Designing a minibinder for a Fido domain-containing protein from Methanosarcinales

Target sequence: MDGLIREVAESRMQPIVTAAFLHHRFVEIHPFTDGNGRVARLLANLYLIANDYPPVVIRTEDRGKYYKCLRSADAGDPVPFAGFIVKSVDESLTLYISIFGGADELVPLKKLVKWVPYSQEYLSLLARRGALDAVKIGSVWHSSRRAVERYVERLRG

Starting binder sequence: NMRRFLKNFDKRKVKAFMRELLRRAEASGSPEFVRFAKDQPALWKDLFPLIRFLKKLLGIPDPNPND

Computed backbone of the complex, before any changes:
């Protein structure tokens, strides 16, 4: 345990990679009879937060990949697990940015279909008719999450 | 970085941040944003005791003591 604390304190790796290393090493050391995975996740998240990254929550649909990557680290290949944690932090950061300040960000319409019950083709139609607040940048229509949310809200009210 | 984080940690600010996150996610109308926002308080519920324990272990005073 003291060796792990020193390795983390002395790490020159990117902080997200260090968090993945910390997580796996804690599980590998296995200091408790039960709950080692939960404690490892809490410690990794605390390390991320202390280094100005958002914490991550492993969603139900991602649990299979989480354990698969962790098993690869147990077998001596830590790269898939580090990649899984990096991707998880990136997704968390993207969601925080999107919720707090990114709603006005202009993105291609295809990136907005996941937020509404409409196809990209229908969003394009709305843009061309002026029903969706959108701009054409080059040959590609762009809009924002706020614009599509406002359009959907108008239909409900 | 850990000691600086623990010295500046404020549970009240975190709770206020989580409330604002949920309010904005709900206003968005996005089920994915709402799911994300609802996951965060559960995570922090587990982190608060760990943070409190580490503060006591390291002798870091809590500006808003909740003993």
């Amino acid at each position: 345990m003291d060796g792990l604390i020193r390795e983390v304190a002395e790490s020159r790796m990117q902080p997200i990679v260090t968090a993945a290393f910390l997580h796996h090493r804690f599980v590998e050391i296995h200091p408790f009879t039960d709950g080692n995975g939960r404690v490892a996740r809490l410690l990794a998240n605390l390390y991320l937060i202390a280094n100005d990254y958002p914490p991550v929550v492993i969603r139900t649909e991602d649990r299979g990949k989480y354990y698969k990557c962790l098993r690869s680290a147990d077998a001596g290949d830590p790269v898939p697990f580090a990649g899984f944690i990096v991707k998880s932090v990136d997704e968390s950061l993207t969601l925080y940015i999107s919720i707090f300040g990114g709603a006005d960000e202009l993105v291609p319409l295809k990136k907005l279909v996941k937020w509404v019950p409409y196809s990209q083709e229908y969003l394009s139609l709305l843009a061309r008719r002026g029903a969706l607040d959108a701009v054409k940048i080059g040959s590609v229509w762009h809009s924002s999450r706020r614009a599509v949310e406002r359009y959907v809200e108008r239909l409900r009210g | 970085n850990m000691r600086r984080f623990l010295k500046n940690f404020d549970k009240r600010k975190v709770k206020a941040f989580m409330r604002e996150l949920l309010r904005r996610a709900e206003a968005s109308g996005s089920p994915e944003f709402v799911r994300f926002a609802k996951d965060q308080p559960a995570l922090w519920k587990d982190l608060f005791p760990l943070i409190r324990f580490l503060k006591k272990l390291l002798g870091i005073p809590d500006p808003n003591p909740n003993d």

All structures and binding changes here are computed predictions, and none has been checked by experiment.

1. Problem: D46E lengthens Asp46 in binder helix 3, which forms a salt bridge with target Arg38 and rests against target Leu42. How does this variant stack up against the starting sequence on predicted binding? Solution: Ahead of it, so it becomes the parent sequence, on which further swaps are made. Glu46 keeps both contacts. Its extra methylene may let the negative charge reach the arginine more comfortably.

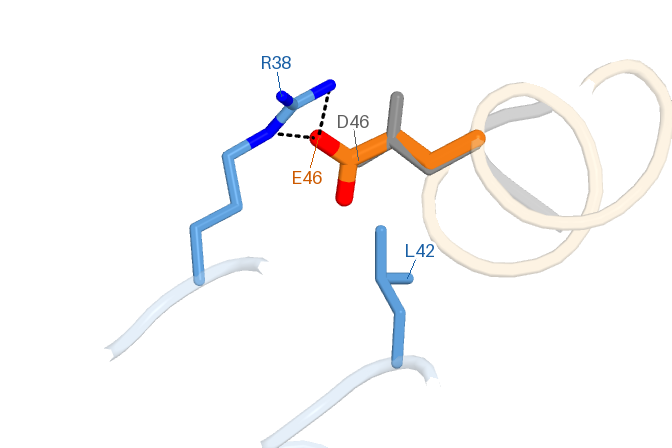
D46E is shown with the old side chain in gray, the new one in orange, and target Arg38 and Leu42 in blue. These views use one predicted model apiece and draw its polar contacts as dashes; the text counts only contacts that most of the models share.

2. Problem: F5L replaces Phe5 in binder helix 1, whose ring lies against target Leu46, Ile49 and Ala50. Should I expect it to boost binding? Solution: No, expect a decline, and Phe5 stays. Leu5 reaches target Ile49 and Ala50 but misses Leu46, suggesting that leucine, though still nonpolar, covers too little of this greasy helical face.

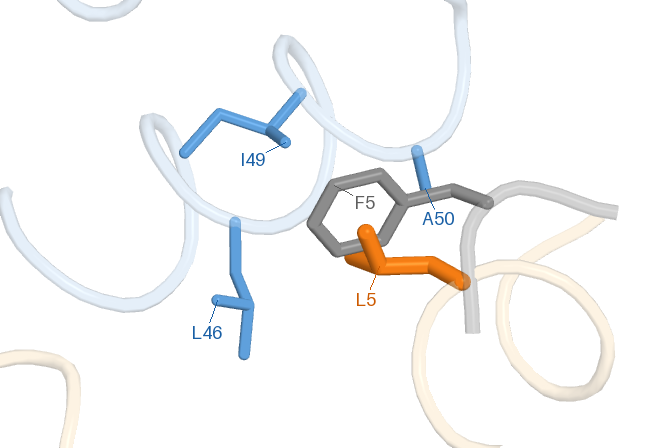
F5L is shown beside target Leu46, Ile49 and Ala50.

3. Problem: F17S changes Phe17 in binder helix 2, which contacts target Tyr96 and Phe100, while D39L changes Asp39 in helix 3, next to target Val57. Is the pair predicted to bind better or worse than the parent sequence? Solution: Worse, and neither swap is kept. Leu39 still meets target Val57, but Ser17 has no lasting contact, and binder Glu32 and Arg35 lose their salt bridge and packing, respectively, with target Arg59. Losing the aromatic ring is a plausible cost, though either swap could contribute.

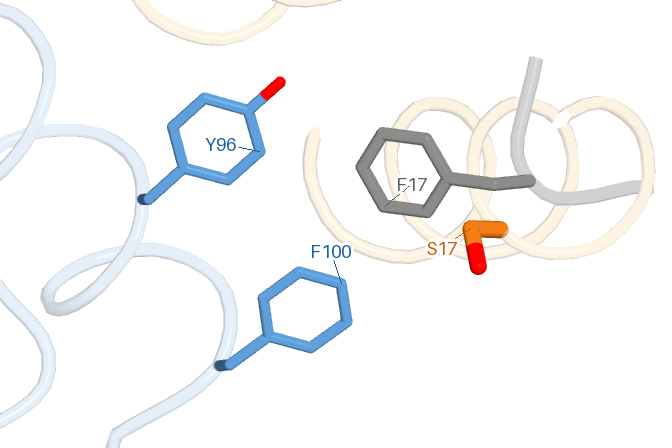
F17S is shown with target Tyr96 and Phe100.

4. Problem: F36S puts serine in place of Phe36 in binder helix 3, which nestles among target Ser92, Leu95, Tyr96 and Ile99. Does the variant lose or gain affinity? Solution: It is predicted to lose a great deal, so Phe36 stays. No reliable bound arrangement emerges. A small hydroxyl side chain probably cannot replace the nonpolar surface that the ring buries.

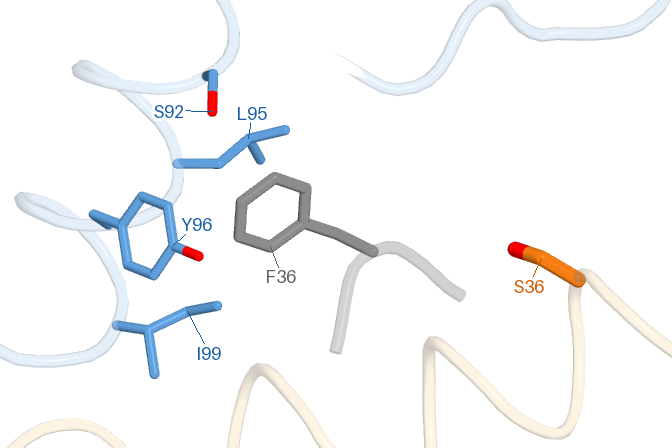
F36S is overlaid on the parent's pose, with target Ser92, Leu95, Tyr96 and Ile99.

5. Problem: F5I and F17L make two binder aromatics aliphatic. Phe5 contacts target Leu46, Ile49 and Ala50, and Phe17 contacts target Tyr96 and Phe100. Where does the variant stand against the parent sequence on modelled binding? Solution: Far behind it, and both swaps are dropped. The binder cannot be placed with confidence. Branched side chains may fit these patches poorly, but the blame cannot be divided between them.

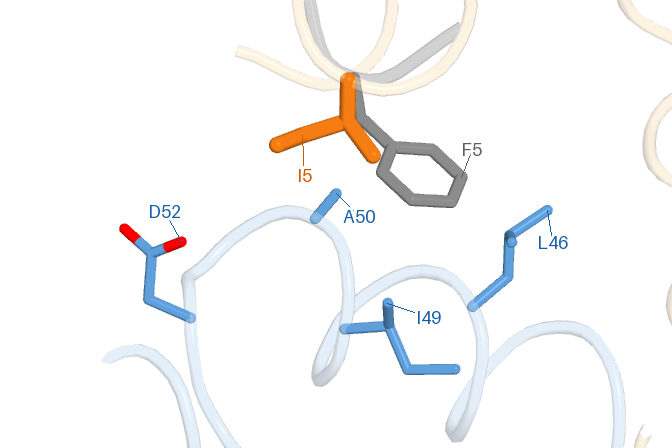
F5I is overlaid on the parent's pose, near target Leu46, Ile49, Ala50 and Asp52.

6. Problem: L21E introduces an acid at Leu21 in binder helix 2, which sits against target Tyr96, Ile99 and Phe100. Is a boost in binding likely? Solution: No, expect a steep decline, and Leu21 is retained. The complex is too uncertain to read contacts from. Burying a carboxylate here would probably strip away its water without offering a positive partner.

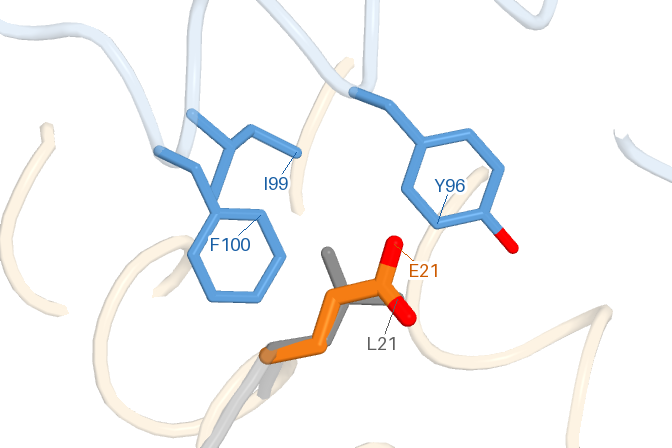
L21E is placed on the parent's pose beside target Tyr96, Ile99 and Phe100.

7. Problem: E20D shortens Glu20 in binder helix 2, which leans on target Phe100. If I order this variant, should I expect better or worse binding? Solution: Neither, it is predicted to be about the same, and the parent sequence stands. Asp20 only grazes target Phe100, which suggests that this contact contributes little.

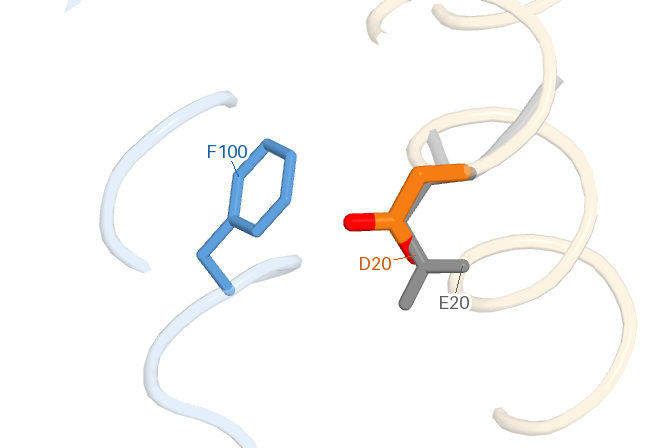
E20D is shown next to target Phe100.

8. Problem: R24K exchanges one positive side chain for another in binder helix 2, where Arg24 lies against target Phe100. Is affinity gained or lost? Solution: Neither gain nor loss is predicted, and Arg24 stays. Lys24 keeps the contact, presumably through its hydrocarbon stem. It also comes near the like charge of target Arg146, with no evident net cost.

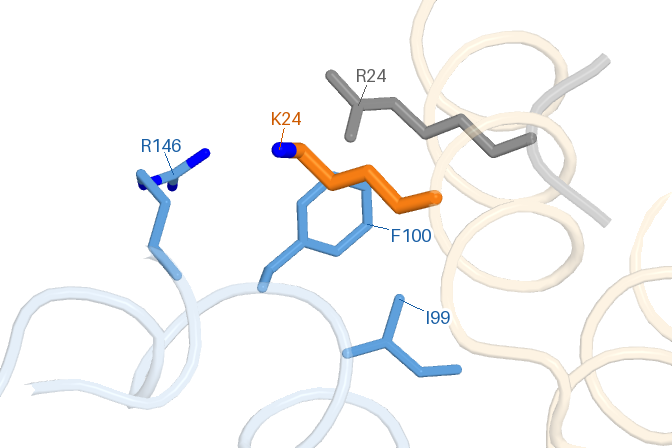
R24K is shown with target Ile99, Phe100 and Arg146.

9. Problem: L43V trims Leu43 in binder helix 3, which touches the target loop residues Pro55 and Val57. How does its computed binding compare with that of the parent sequence? Solution: It falls behind, so the leucine stays. Val43 touches the same residues, and binder Leu47 adds a contact with target Leu46, so the contacts alone do not explain the drop. Valine's shorter reach or weaker preference for helices may be responsible.

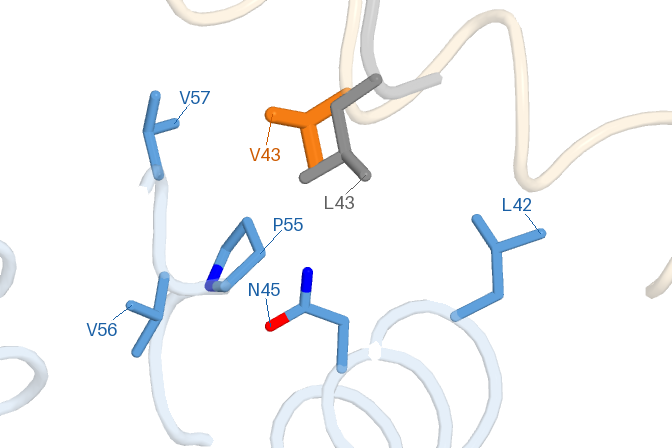
L43V is shown among target Leu42, Asn45, Pro55, Val56 and Val57.

10. Problem: R35W replaces Arg35 in binder helix 3, which forms a salt bridge with target Glu61 while lying against the similarly charged target Arg59. Should I expect tighter binding? Solution: No, expect a large decline, and the swap is discarded. No dependable bound structure results. Losing the salt bridge and accommodating a bulky indole may outweigh any relief from charge repulsion.

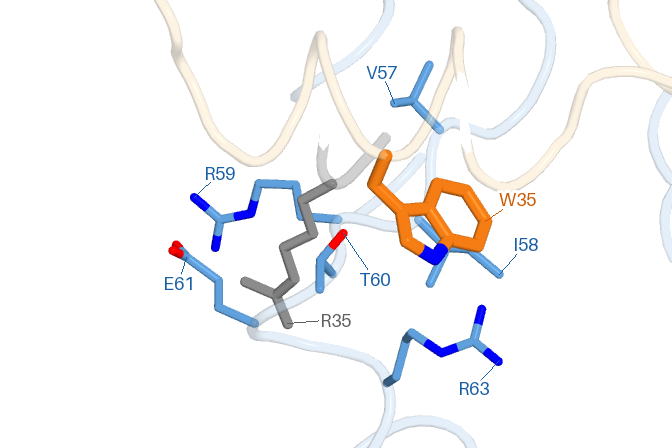
R35W is shown near target Val57, Arg59, Glu61 and Arg63.

11. Problem: N1S changes Asn1, in the loop at the start of the binder, which only brushes target Ala50 and Asn51. Does the variant bind better or worse than the parent sequence? Solution: Better; predicted binding improves, and N1S joins D46E in the parent sequence. Ser1 merely skims target Ala50, so contacts offer no clear explanation. Serine may suit the start of the adjoining helix.

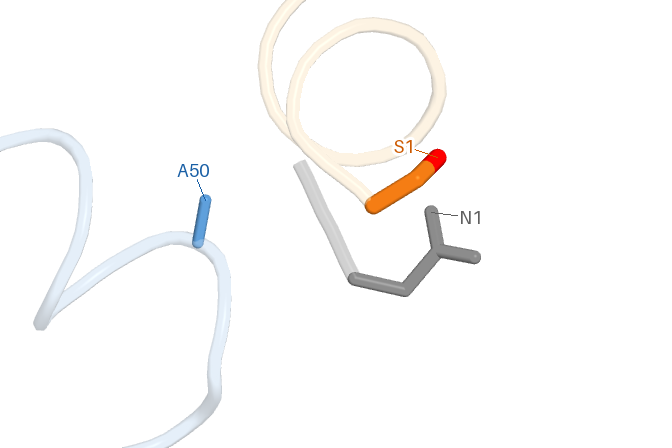
N1S is shown beside target Ala50.

12. Problem: E32Y replaces Glu32 in binder helix 3, a salt-bridge partner of target Arg59. Does affinity rise or fall? Solution: It is predicted to fall sharply, so Glu32 is kept. The variant's position on the target is uncertain. Neutral tyrosine cannot form the ion pair, which may also help offset the positive charges of target Arg59 and nearby binder Arg35.

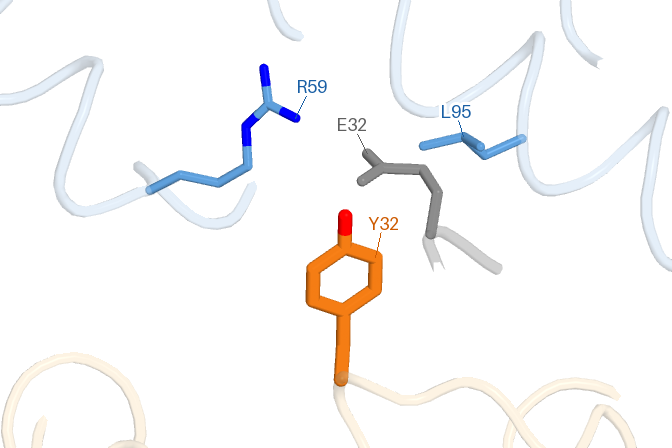
E32Y is overlaid on the parent's pose, with target Arg59 and Leu95.

13. Problem: Q40I removes the amide of Gln40 in binder helix 3, which both touches and hydrogen-bonds to target Tyr96. How does the variant measure up to the parent sequence on predicted binding? Solution: It trails, and Gln40 remains. Ile40 makes only glancing contact with target Pro55, Val57 and Tyr96. It apparently gives up a hydrogen bond without gaining snug packing in return.

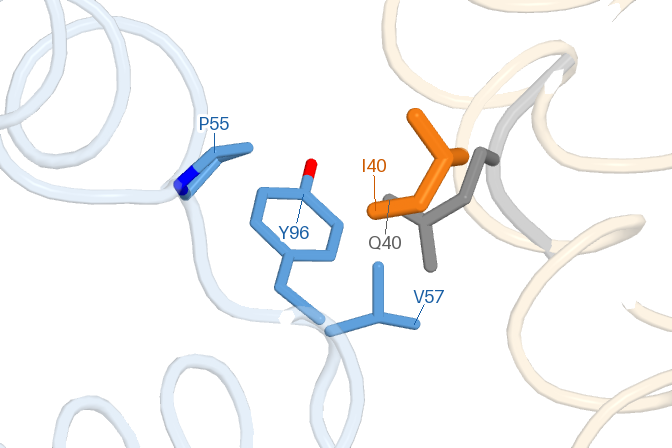
Q40I is shown with target Pro55, Val57 and Tyr96.

14. Problem: M2A shrinks Met2 in binder helix 1, which lies across target Leu46 and Ala50. Can I expect this to strengthen binding? Solution: No, expect it to weaken greatly, and Met2 stays. Ala2 has no persistent target contact. Binder Gln40 also loses its packing against target Tyr96, as does binder Leu50 against target Leu43. The long methionine may therefore help seat the binder as a whole.

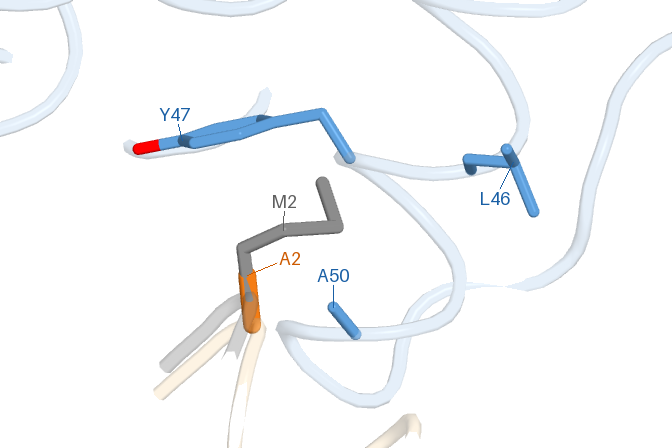
M2A is shown near target Leu46, Tyr47 and Ala50.

15. Problem: L50Q puts an amide at Leu50 in binder helix 3, which meets target Leu42, Leu43 and Leu46. Would ordering it give me a better or worse binder? Solution: Much worse by prediction, so the leucine is kept. Gln50 hardly reaches target Leu46. Binder Trp44 gains contact with target Pro55, but binder Met2 and Phe5 lose target Leu46, and binder Glu32 loses its bridge to target Arg59. A polar group seems to unsettle this leucine cluster and the contacts around it.

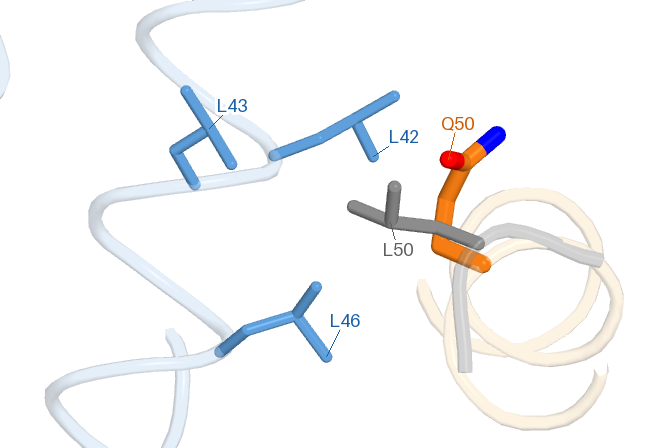
L50Q is shown against target Leu42, Leu43 and Leu46.

16. Problem: F17M replaces binder Phe17, which touches target Tyr96 and Phe100, and P41A replaces Pro41 in binder helix 3, which has no stable target contact. Does the pair lose or gain affinity? Solution: It gains predicted affinity, and both swaps enter the parent sequence. Met17 contacts target Phe100, while Ala41 stays out of steady contact. Binder Met18 now meets target Tyr96, and binder Gln40 adds a hydrogen bond to the backbone of target Pro55. Flexible methionine may let its neighbors settle, and removing proline may regularize helix 3, but neither swap can be credited alone.

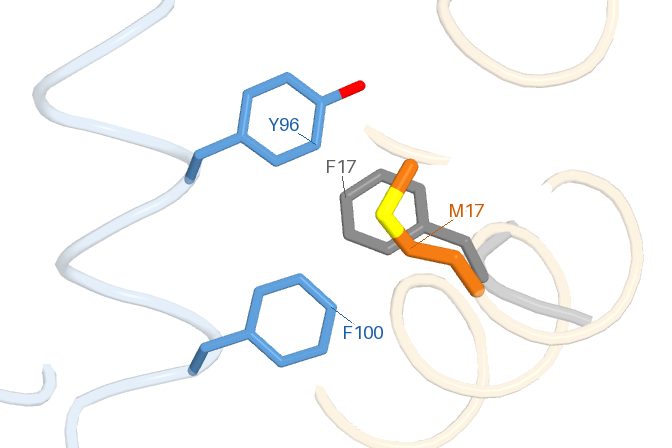
F17M is shown beside target Tyr96 and Phe100.

17. Problem: W44K replaces Trp44 in binder helix 3, which rests on target Ile49. How does it stack up against the parent sequence on modelled binding? Solution: Behind it, so Trp44 stays. Lys44 touches target Ile49 and Pro55 and hydrogen-bonds to target Tyr96, and binder Leu43 picks up target Asn45. However, binder Met18 loses target Tyr96, while binder Glu20 loses its packing and Arg24 its backbone hydrogen bond with target Phe100. The local gains seem not to repay these losses along binder helix 2.

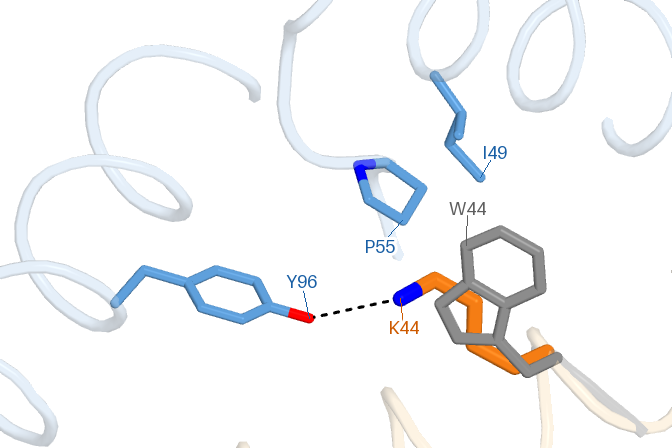
W44K is shown with target Ile49, Pro55 and Tyr96.

The best design carries N1S, F17M, P41A and D46E. It is predicted to bind far better than the starting sequence, and its interface is modelled with confidence.

Final binder sequence: SMRRFLKNFDKRKVKAMMRELLRRAEASGSPEFVRFAKDQAALWKELFPLIRFLKKLLGIPDPNPND

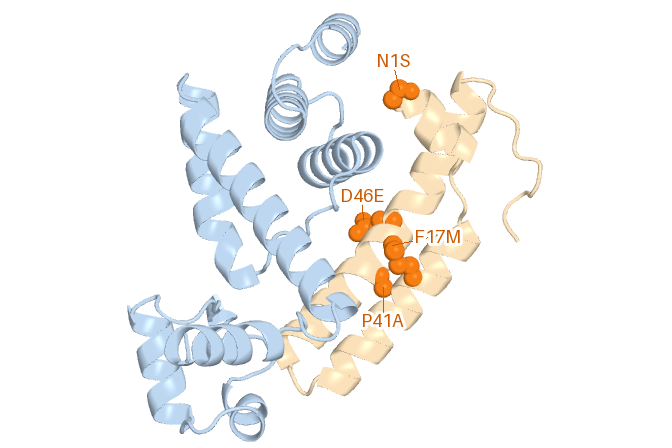
The whole final complex has the target in pale blue and the binder in pale orange, with side chains that differ from the start as orange spheres.

For this target, the predictions favor a binder that covers two nonpolar helical patches. The patch running from target Leu42 to Ala50 takes substantial hydrophobic side chains, namely binder Met2, Phe5, Trp44 and Leu50. The patch of target Leu95, Tyr96, Ile99 and Phe100 takes the ring of binder Phe36 and the aliphatic Leu21, joined by Met17 and Met18, although Met17 is favored only as tested, together with Ala41. Against the target loop at Pro55 and Val57, binder position 43 does better with leucine than with valine.

Around these patches, the predictions favor matched polar partners: binder Glu46 with target Arg38, binder Arg35 with target Glu61, and the amide of binder Gln40 with target Tyr96 and the Pro55 backbone. Binder Glu32 also looks worth keeping, though its bridge to target Arg59 is not among the final design's steady contacts. At the edges of the binder, serine is preferred to asparagine at position 1, and positions 20 and 24 tolerate the charge-preserving swaps tried. The changes to avoid are shrinking the hydrophobic anchors, making them polar or charged, and trading salt bridges or hydrogen bonds for aromatic or greasy bulk.